# A minibinder on the surface of a Rubrobacter DUF6883 protein

The binder covers a set of strands on a DUF6883 domain-containing protein from Rubrobacter, along with neighboring loops and part of a helix. This surface mixes hydrophobic and charged side chains. All structures and outcomes here are computed predictions, and none comes from an experiment.

Target sequence: MGTGEPHPRSLPNYEAALLPEGKVRYPLRHPTKHHPFATLGFSEERGNWRELRAEIVEALPVHPATFRESTEWGRVYYVDIVIDGPAGKAAPARTGWIYLYGEDFRRLTTLYVKTTQWRRWEREGRI

Starting binder, 85 residues: NLTASEKFRQFMDEAVEAYTKAKNSGSQADKDKLRKLFEKFEASPEGKQVLKSISKKQLRWFFLMKNMYLELMGEPVEDELDALQ

Replacements are always in the binder. Each variant is built on and compared with the template, the best design so far.

## The first helix and the target's Trp73 loop

What happens with Phe8Arg, where the phenylalanine rests against target Trp73? The variant is expected to be a weaker binder. Arginine still reaches Trp73, but binder Val16, Asn67 and Val77 lose contacts. A charged side chain probably suits the indole less well than an aromatic ring does.

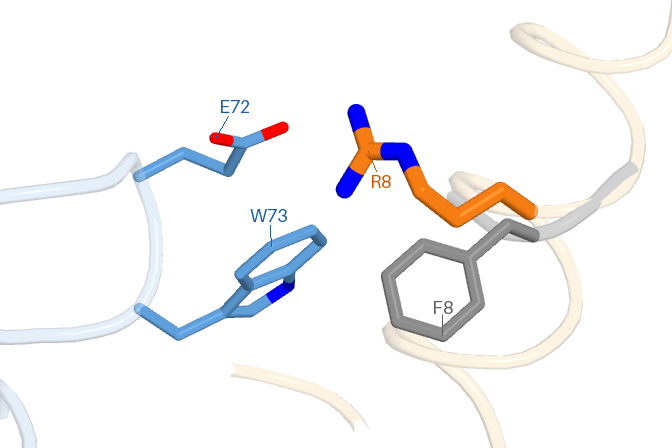
Phe8Arg near target Glu72 and Trp73, with the old side chain gray, the new one orange and target residues blue. These views use one predicted model apiece and draw its polar contacts as dashes; only those that persist from model to model count as bonds in the text.

How does Arg9Leu fare, given that the arginine also lies against target Trp73? It underperforms badly in silico, and the model cannot place it reliably. Losing a positive charge near that ring and acidic target Glu72 may be the cause.

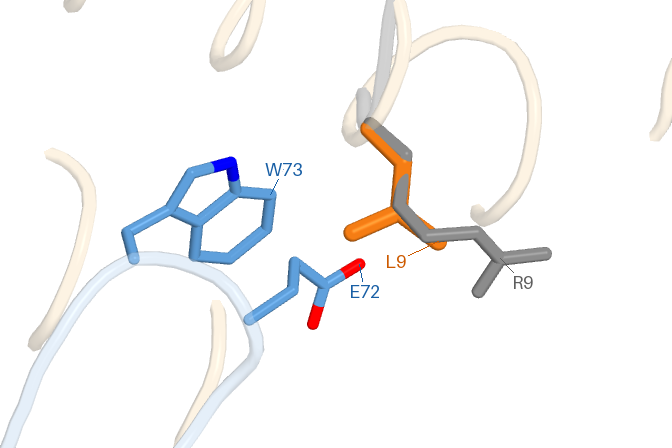
Arg9Leu, overlaid on the template's pose, near target Glu72 and Trp73.

## The target's strands and their edges

What about Tyr19Ile + Glu71Gln + Val77Ala + Glu78Ala? Tyr19 touches target Leu100 and hydrogen-bonds to Arg107, while Glu71 touches target Pro20 and pairs with Arg107. Val77 meets target Gly22 and Lys23, and Glu78 meets target Lys23 and Tyr26. By the model, this variant is far less likely to bind and has no dependable placement. Removing both polar links to Arg107 could matter, though no replacement is isolated.

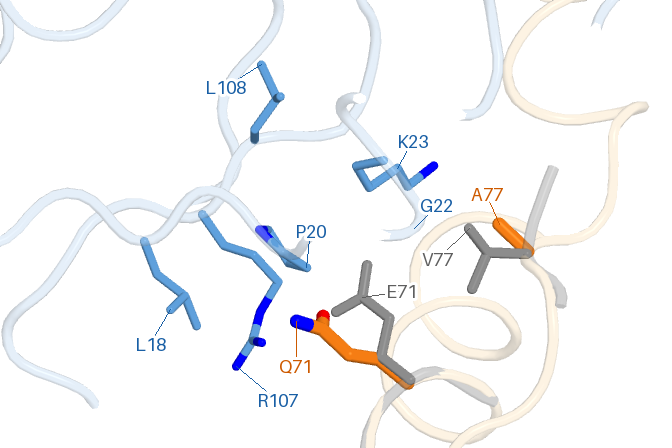
Glu71Gln and Val77Ala, overlaid on the template's pose, near target Pro20, Gly22, Lys23 and Arg107.

What does Arg60Phe do? The arginine forms a salt bridge with target Glu69 and a hydrogen bond with Tyr78, but sits near the like charge of target Arg68. The replacement is predicted to destabilize the complex, leaving its arrangement uncertain. Those polar bonds apparently outweigh the repulsion.

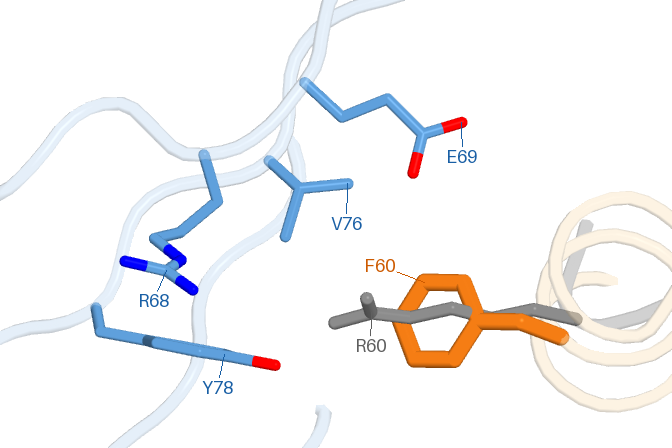
Arg60Phe near target Arg68, Glu69, Val76 and Tyr78.

Where does Val16Ile + Lys23Gln + Lys57Tyr + Asn67Trp lead? Val16 touches target Trp73 and Leu100, binder Lys23 pairs with target Glu103, Lys57 meets target Glu69, and Asn67 meets target Lys23. The variant is expected to be a much weaker binder. With no trustworthy structure, lost charge cannot be told apart from added bulk. The starting design remains the template.

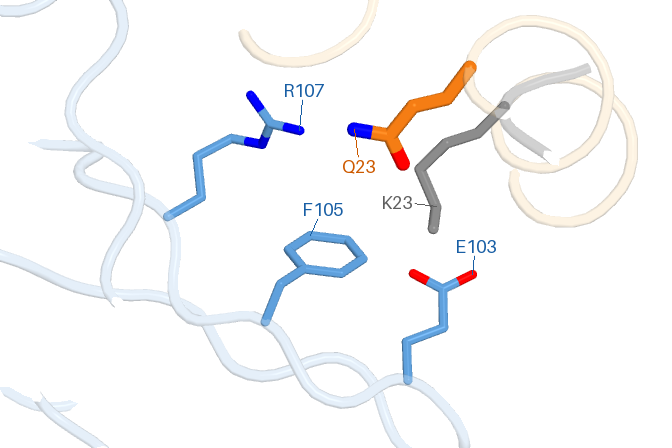
Binder Lys23Gln near target Glu103, Phe105 and Arg107.

## Around target Arg107, and the binder's tail

What if Lys23Tyr alone replaces the salt bridge to target Glu103? It outperforms the template in silico and takes its place. The tyrosine lies against target Phe105 and Arg107, and binder Tyr19 gains packing against Arg107, while a few contacts elsewhere fade. A flat ring plausibly gains more here than an exposed charge pair provides.

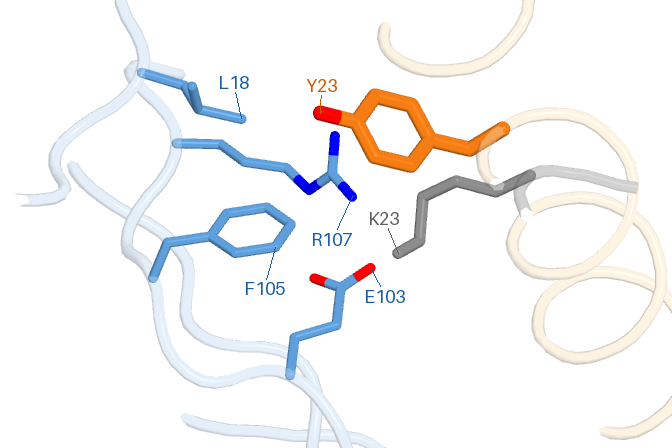
Binder Lys23Tyr near target Leu18, Glu103, Phe105 and Arg107.

How does Tyr23Ile affect that contact with target Phe105 and Arg107? The model finds it far less likely to bind. Isoleucine only grazes target Glu103 and Arg107, suggesting that hydrophobicity without the ring's reach is insufficient.

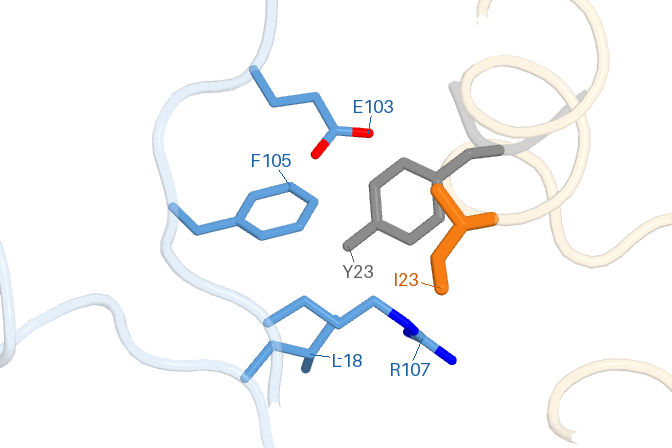
Tyr23Ile near target Leu18, Glu103, Phe105 and Arg107.

What comes of Thr20Lys + Gln85Glu? Thr20 skims target Glu103, and Gln85 skims target Arg68, Tyr78 and Thr110. The pair is predicted to stabilize the complex greatly and is carried forward. Lys20 lies along target Leu100 and hydrogen-bonds to the Tyr101 backbone. Glu85 hydrogen-bonds to target Thr110 and, through its own backbone, to Arg68. Two loose positions seem to become anchors, though their shares are unknown.

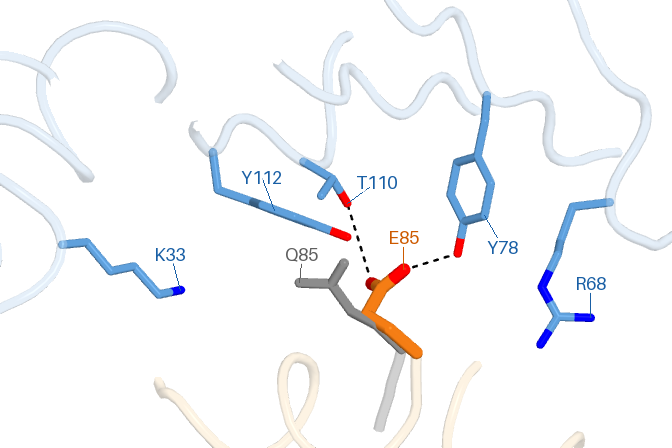
Gln85Glu near target Arg68, Tyr78 and Thr110.

How does Lys20Ile + Tyr23Trp + Lys57His + Asn67Gln compare? Lys20 holds target Leu100 and Tyr101, and Tyr23 now touches target Leu18 and Arg107. Lys57 meets target Glu69 and Ser70, while Asn67 brushes target Lys23. The variant falls far below the template in silico. Trp23 keeps the tyrosine's partners and Gln67 gains a hydrogen bond, but Ile20 and His57 lose their backbone bonds, and binder Asp79 loses bonds to target Tyr26 and His30. These losses may collectively explain the drop.

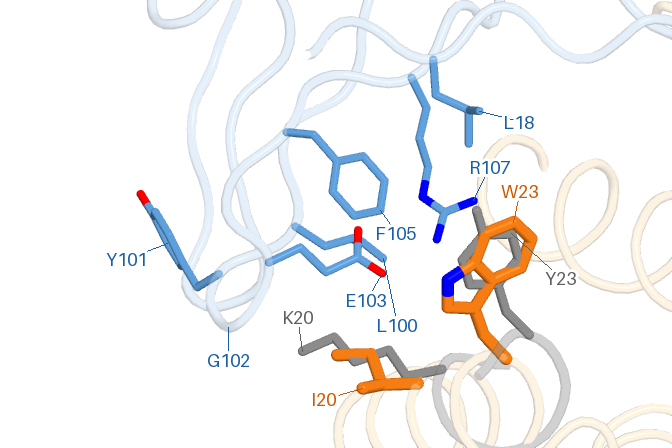
Lys20Ile and Tyr23Trp near target Leu18, Leu100, Tyr101 and Arg107.

## Along the target's helix

What does Val77Tyr change, where valine touches target Tyr26? Predicted binding is about the same, so the template stays. Tyrosine adds contact with target Gly22 and Lys23, including a backbone hydrogen bond, perhaps offset by binder Asp79 losing its bond to target His30.

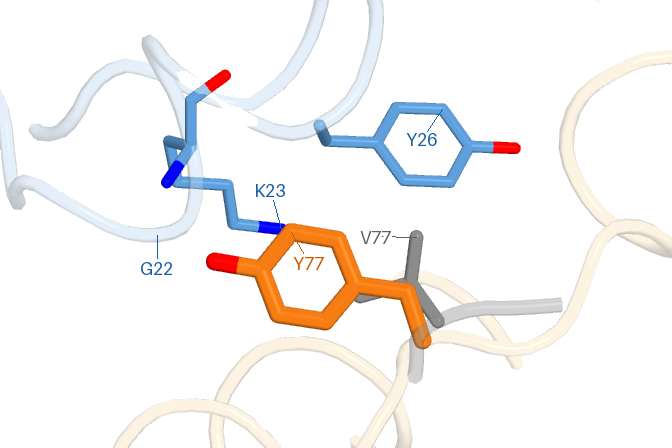
Val77Tyr near target Gly22, Lys23 and Tyr26.

What follows from Asn67Thr + Glu71Lys? Asn67 brushes target Lys23, and Glu71 lies against target Pro20, Gly22 and Lys23. A much weaker binder is expected, and no convincing complex emerges. Reversing a charge near target Lys23 and Arg107 is a plausible cause, but the threonine could contribute.

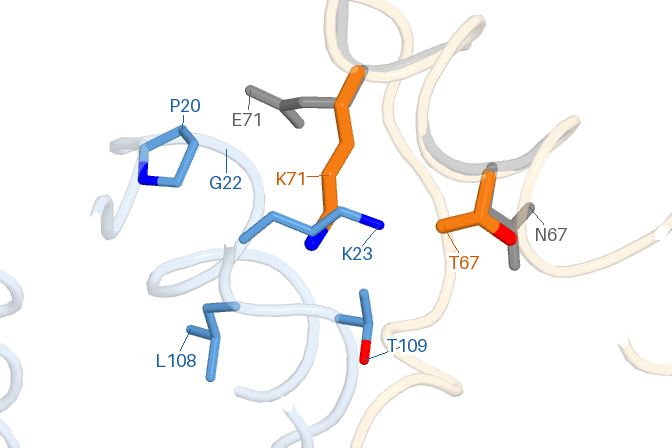
Asn67Thr and Glu71Lys, overlaid on the template's pose, near target Pro20, Gly22 and Lys23.

And Arg9Lys + Lys57Ile + Val77Tyr + Glu78Ser? Arg9 touches target Trp73, and Lys57 meets target Glu69 and Ser70. Val77 touches target Tyr26, which Glu78 skims. This variant is more likely to bind, by the model, and becomes the template. Lys9 keeps Trp73 and adds a salt bridge to target Glu72, Tyr77 hydrogen-bonds to the backbone of target Gly22 and Lys23, and Ile57 and Ser78 make only faint contact. Since Val77Tyr alone was neutral, the gain probably needs at least one other replacement.

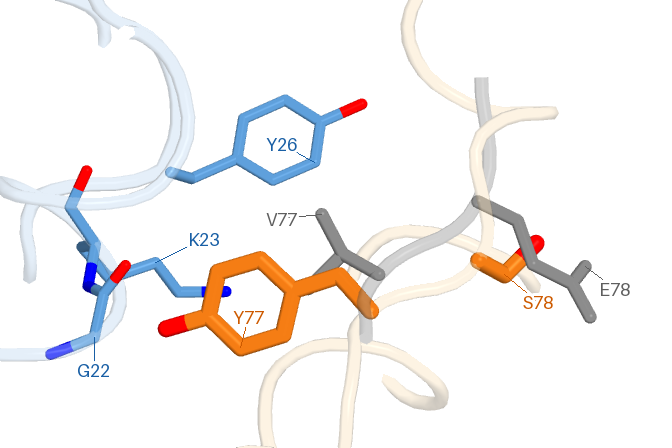
Val77Tyr and Glu78Ser near target Gly22, Lys23 and Tyr26.

## The fourth helix and its surroundings

What is the effect of Met68Ala, where methionine spans target Ile98, Leu100 and Arg107? It is predicted to destabilize the complex. Alanine makes no lasting contact and probably leaves this hydrophobic patch underfilled, even though binder Trp61 now reaches Leu100.

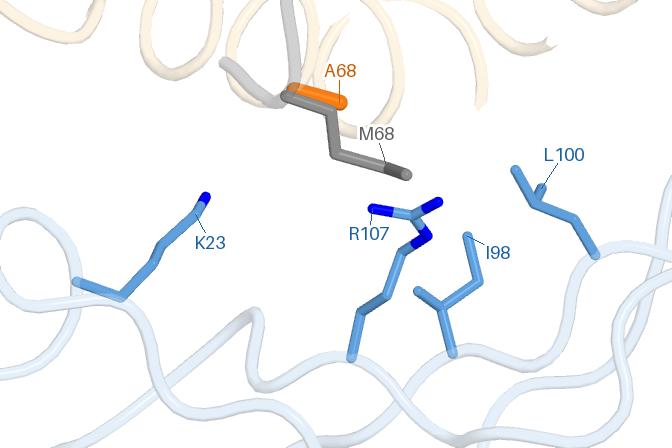
Met68Ala near target Ile98, Leu100 and Arg107.

How does Phe8Met + Trp61Phe perform? Phe8 touches target Trp73, while Trp61 hydrogen-bonds to target Glu69 and covers Thr71, Trp73 through Val76, and Ile98. The pair underperforms in silico. Met8 loses Trp73, and Phe61 retains only Thr71, Trp73 and Ile98, lacking the indole's hydrogen-bond donor. Either loss could be responsible.

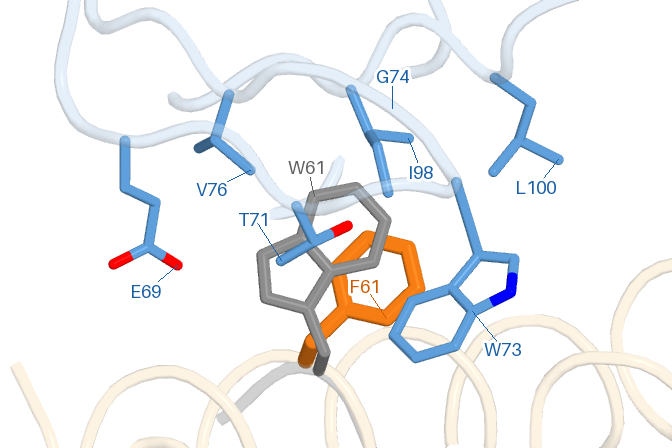
Trp61Phe near target Glu69, Thr71, Trp73, Val76 and Ile98.

What about Leu37Ile + Glu71Asp, where Leu37 has no lasting target contact and Glu71 touches target Pro20? The variant is about as likely to bind, by the model, and is not kept. Ile37 stays off the interface, and Asp71 only grazes target Pro20, Gly22 and Lys23. Keeping the negative charge may matter more than length.

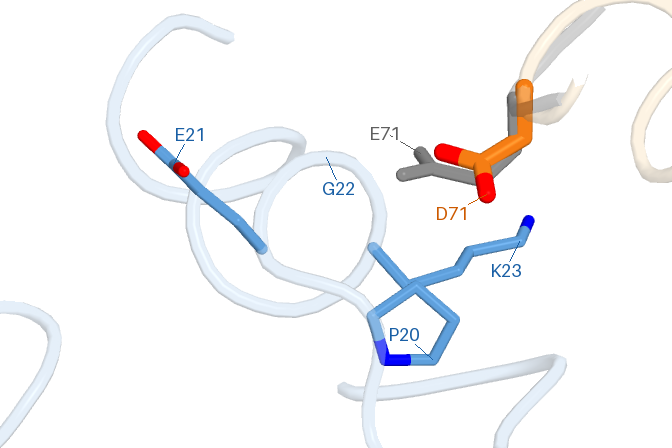
Glu71Asp near target Pro20, Gly22 and Lys23.

What results from Lys9Tyr + Tyr77Asn + Asp79Glu + Glu85Leu? Lys9 pairs with target Glu72, Tyr77 grips the target's helix, Asp79 hydrogen-bonds to target Tyr26, and Glu85 bonds to target Arg68, Tyr78 and Thr110. The set is predicted to destabilize the complex severely. Tyr9 loses the salt bridge, Asn77 loses target Gly22, Glu79 only skims Tyr26 and His30, and Leu85 touches Thr110 without hydrogen bonds. The combined polar losses are the likely reason.

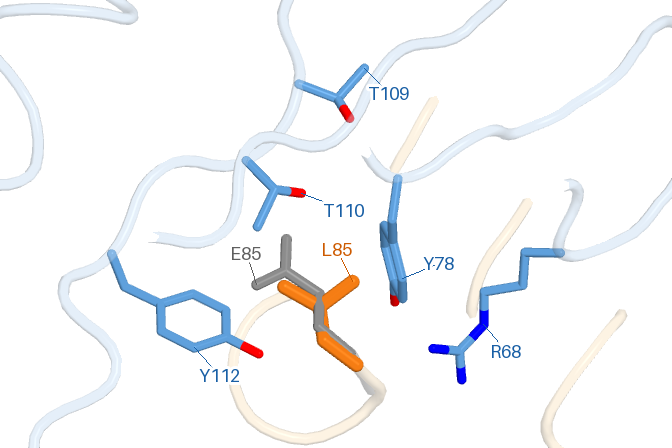
Glu85Leu near target Arg68, Tyr78 and Thr110.

Does Phe63Tyr matter, at a position with no persistent target contact? It performs on a par with the template in silico and is not adopted. The tyrosine also stays clear of the target, so its hydroxyl presumably adds little.

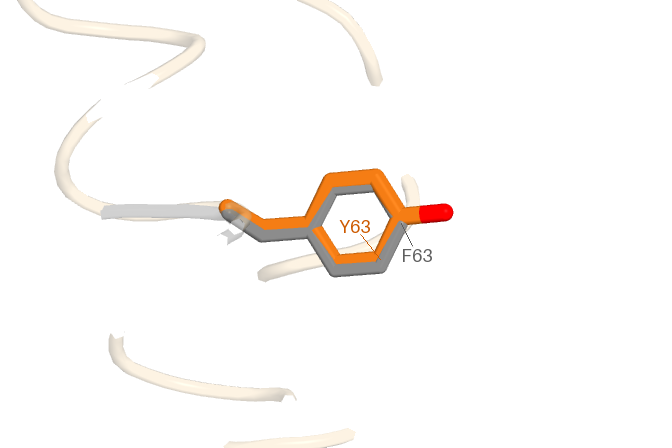
Phe63Tyr, with no target residue close enough to be drawn.

## What this target wants from a binder

The best design carries Arg9Lys + Thr20Lys + Lys23Tyr + Lys57Ile + Val77Tyr + Glu78Ser + Gln85Glu. It is expected to be a much stronger binder than the start, and its interface is modelled with confidence.

Final binder: NLTASEKFKQFMDEAVEAYKKAYNSGSQADKDKLRKLFEKFEASPEGKQVLKSISKIQLRWFFLMKNMYLELMGEPYSDELDALE

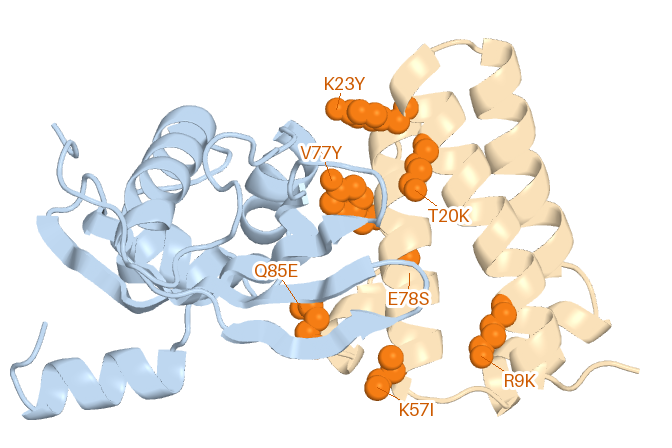
The whole final complex, with the target pale blue, the binder pale orange and side chains that differ from the start as orange spheres.

The predictions favor large nonpolar side chains at the center: binder Phe8 against target Trp73, Trp61 across the strands, and Met68 over target Ile98 and Leu100. Binder Met12, Val16, Tyr19 and Leu64 complete that surface, and position 23 does best with tyrosine against target Arg107.

Around this core, they favor positive binder residues at 9 and 60, facing target Glu72 and Glu69, and an acid at 71. Binder Lys20 and Glu85 are favored as a pair, bonding to target Tyr101 and Thr110 respectively. Binder Tyr77, Asp79 and Asp82 line target Tyr26, although valine serves about as well at 77.

The predictions argue against shrinking the core side chains, putting arginine at binder position 8, or trading the charges at 9 and 60 for hydrophobic groups. Conservative replacements away from the interface make little predicted difference.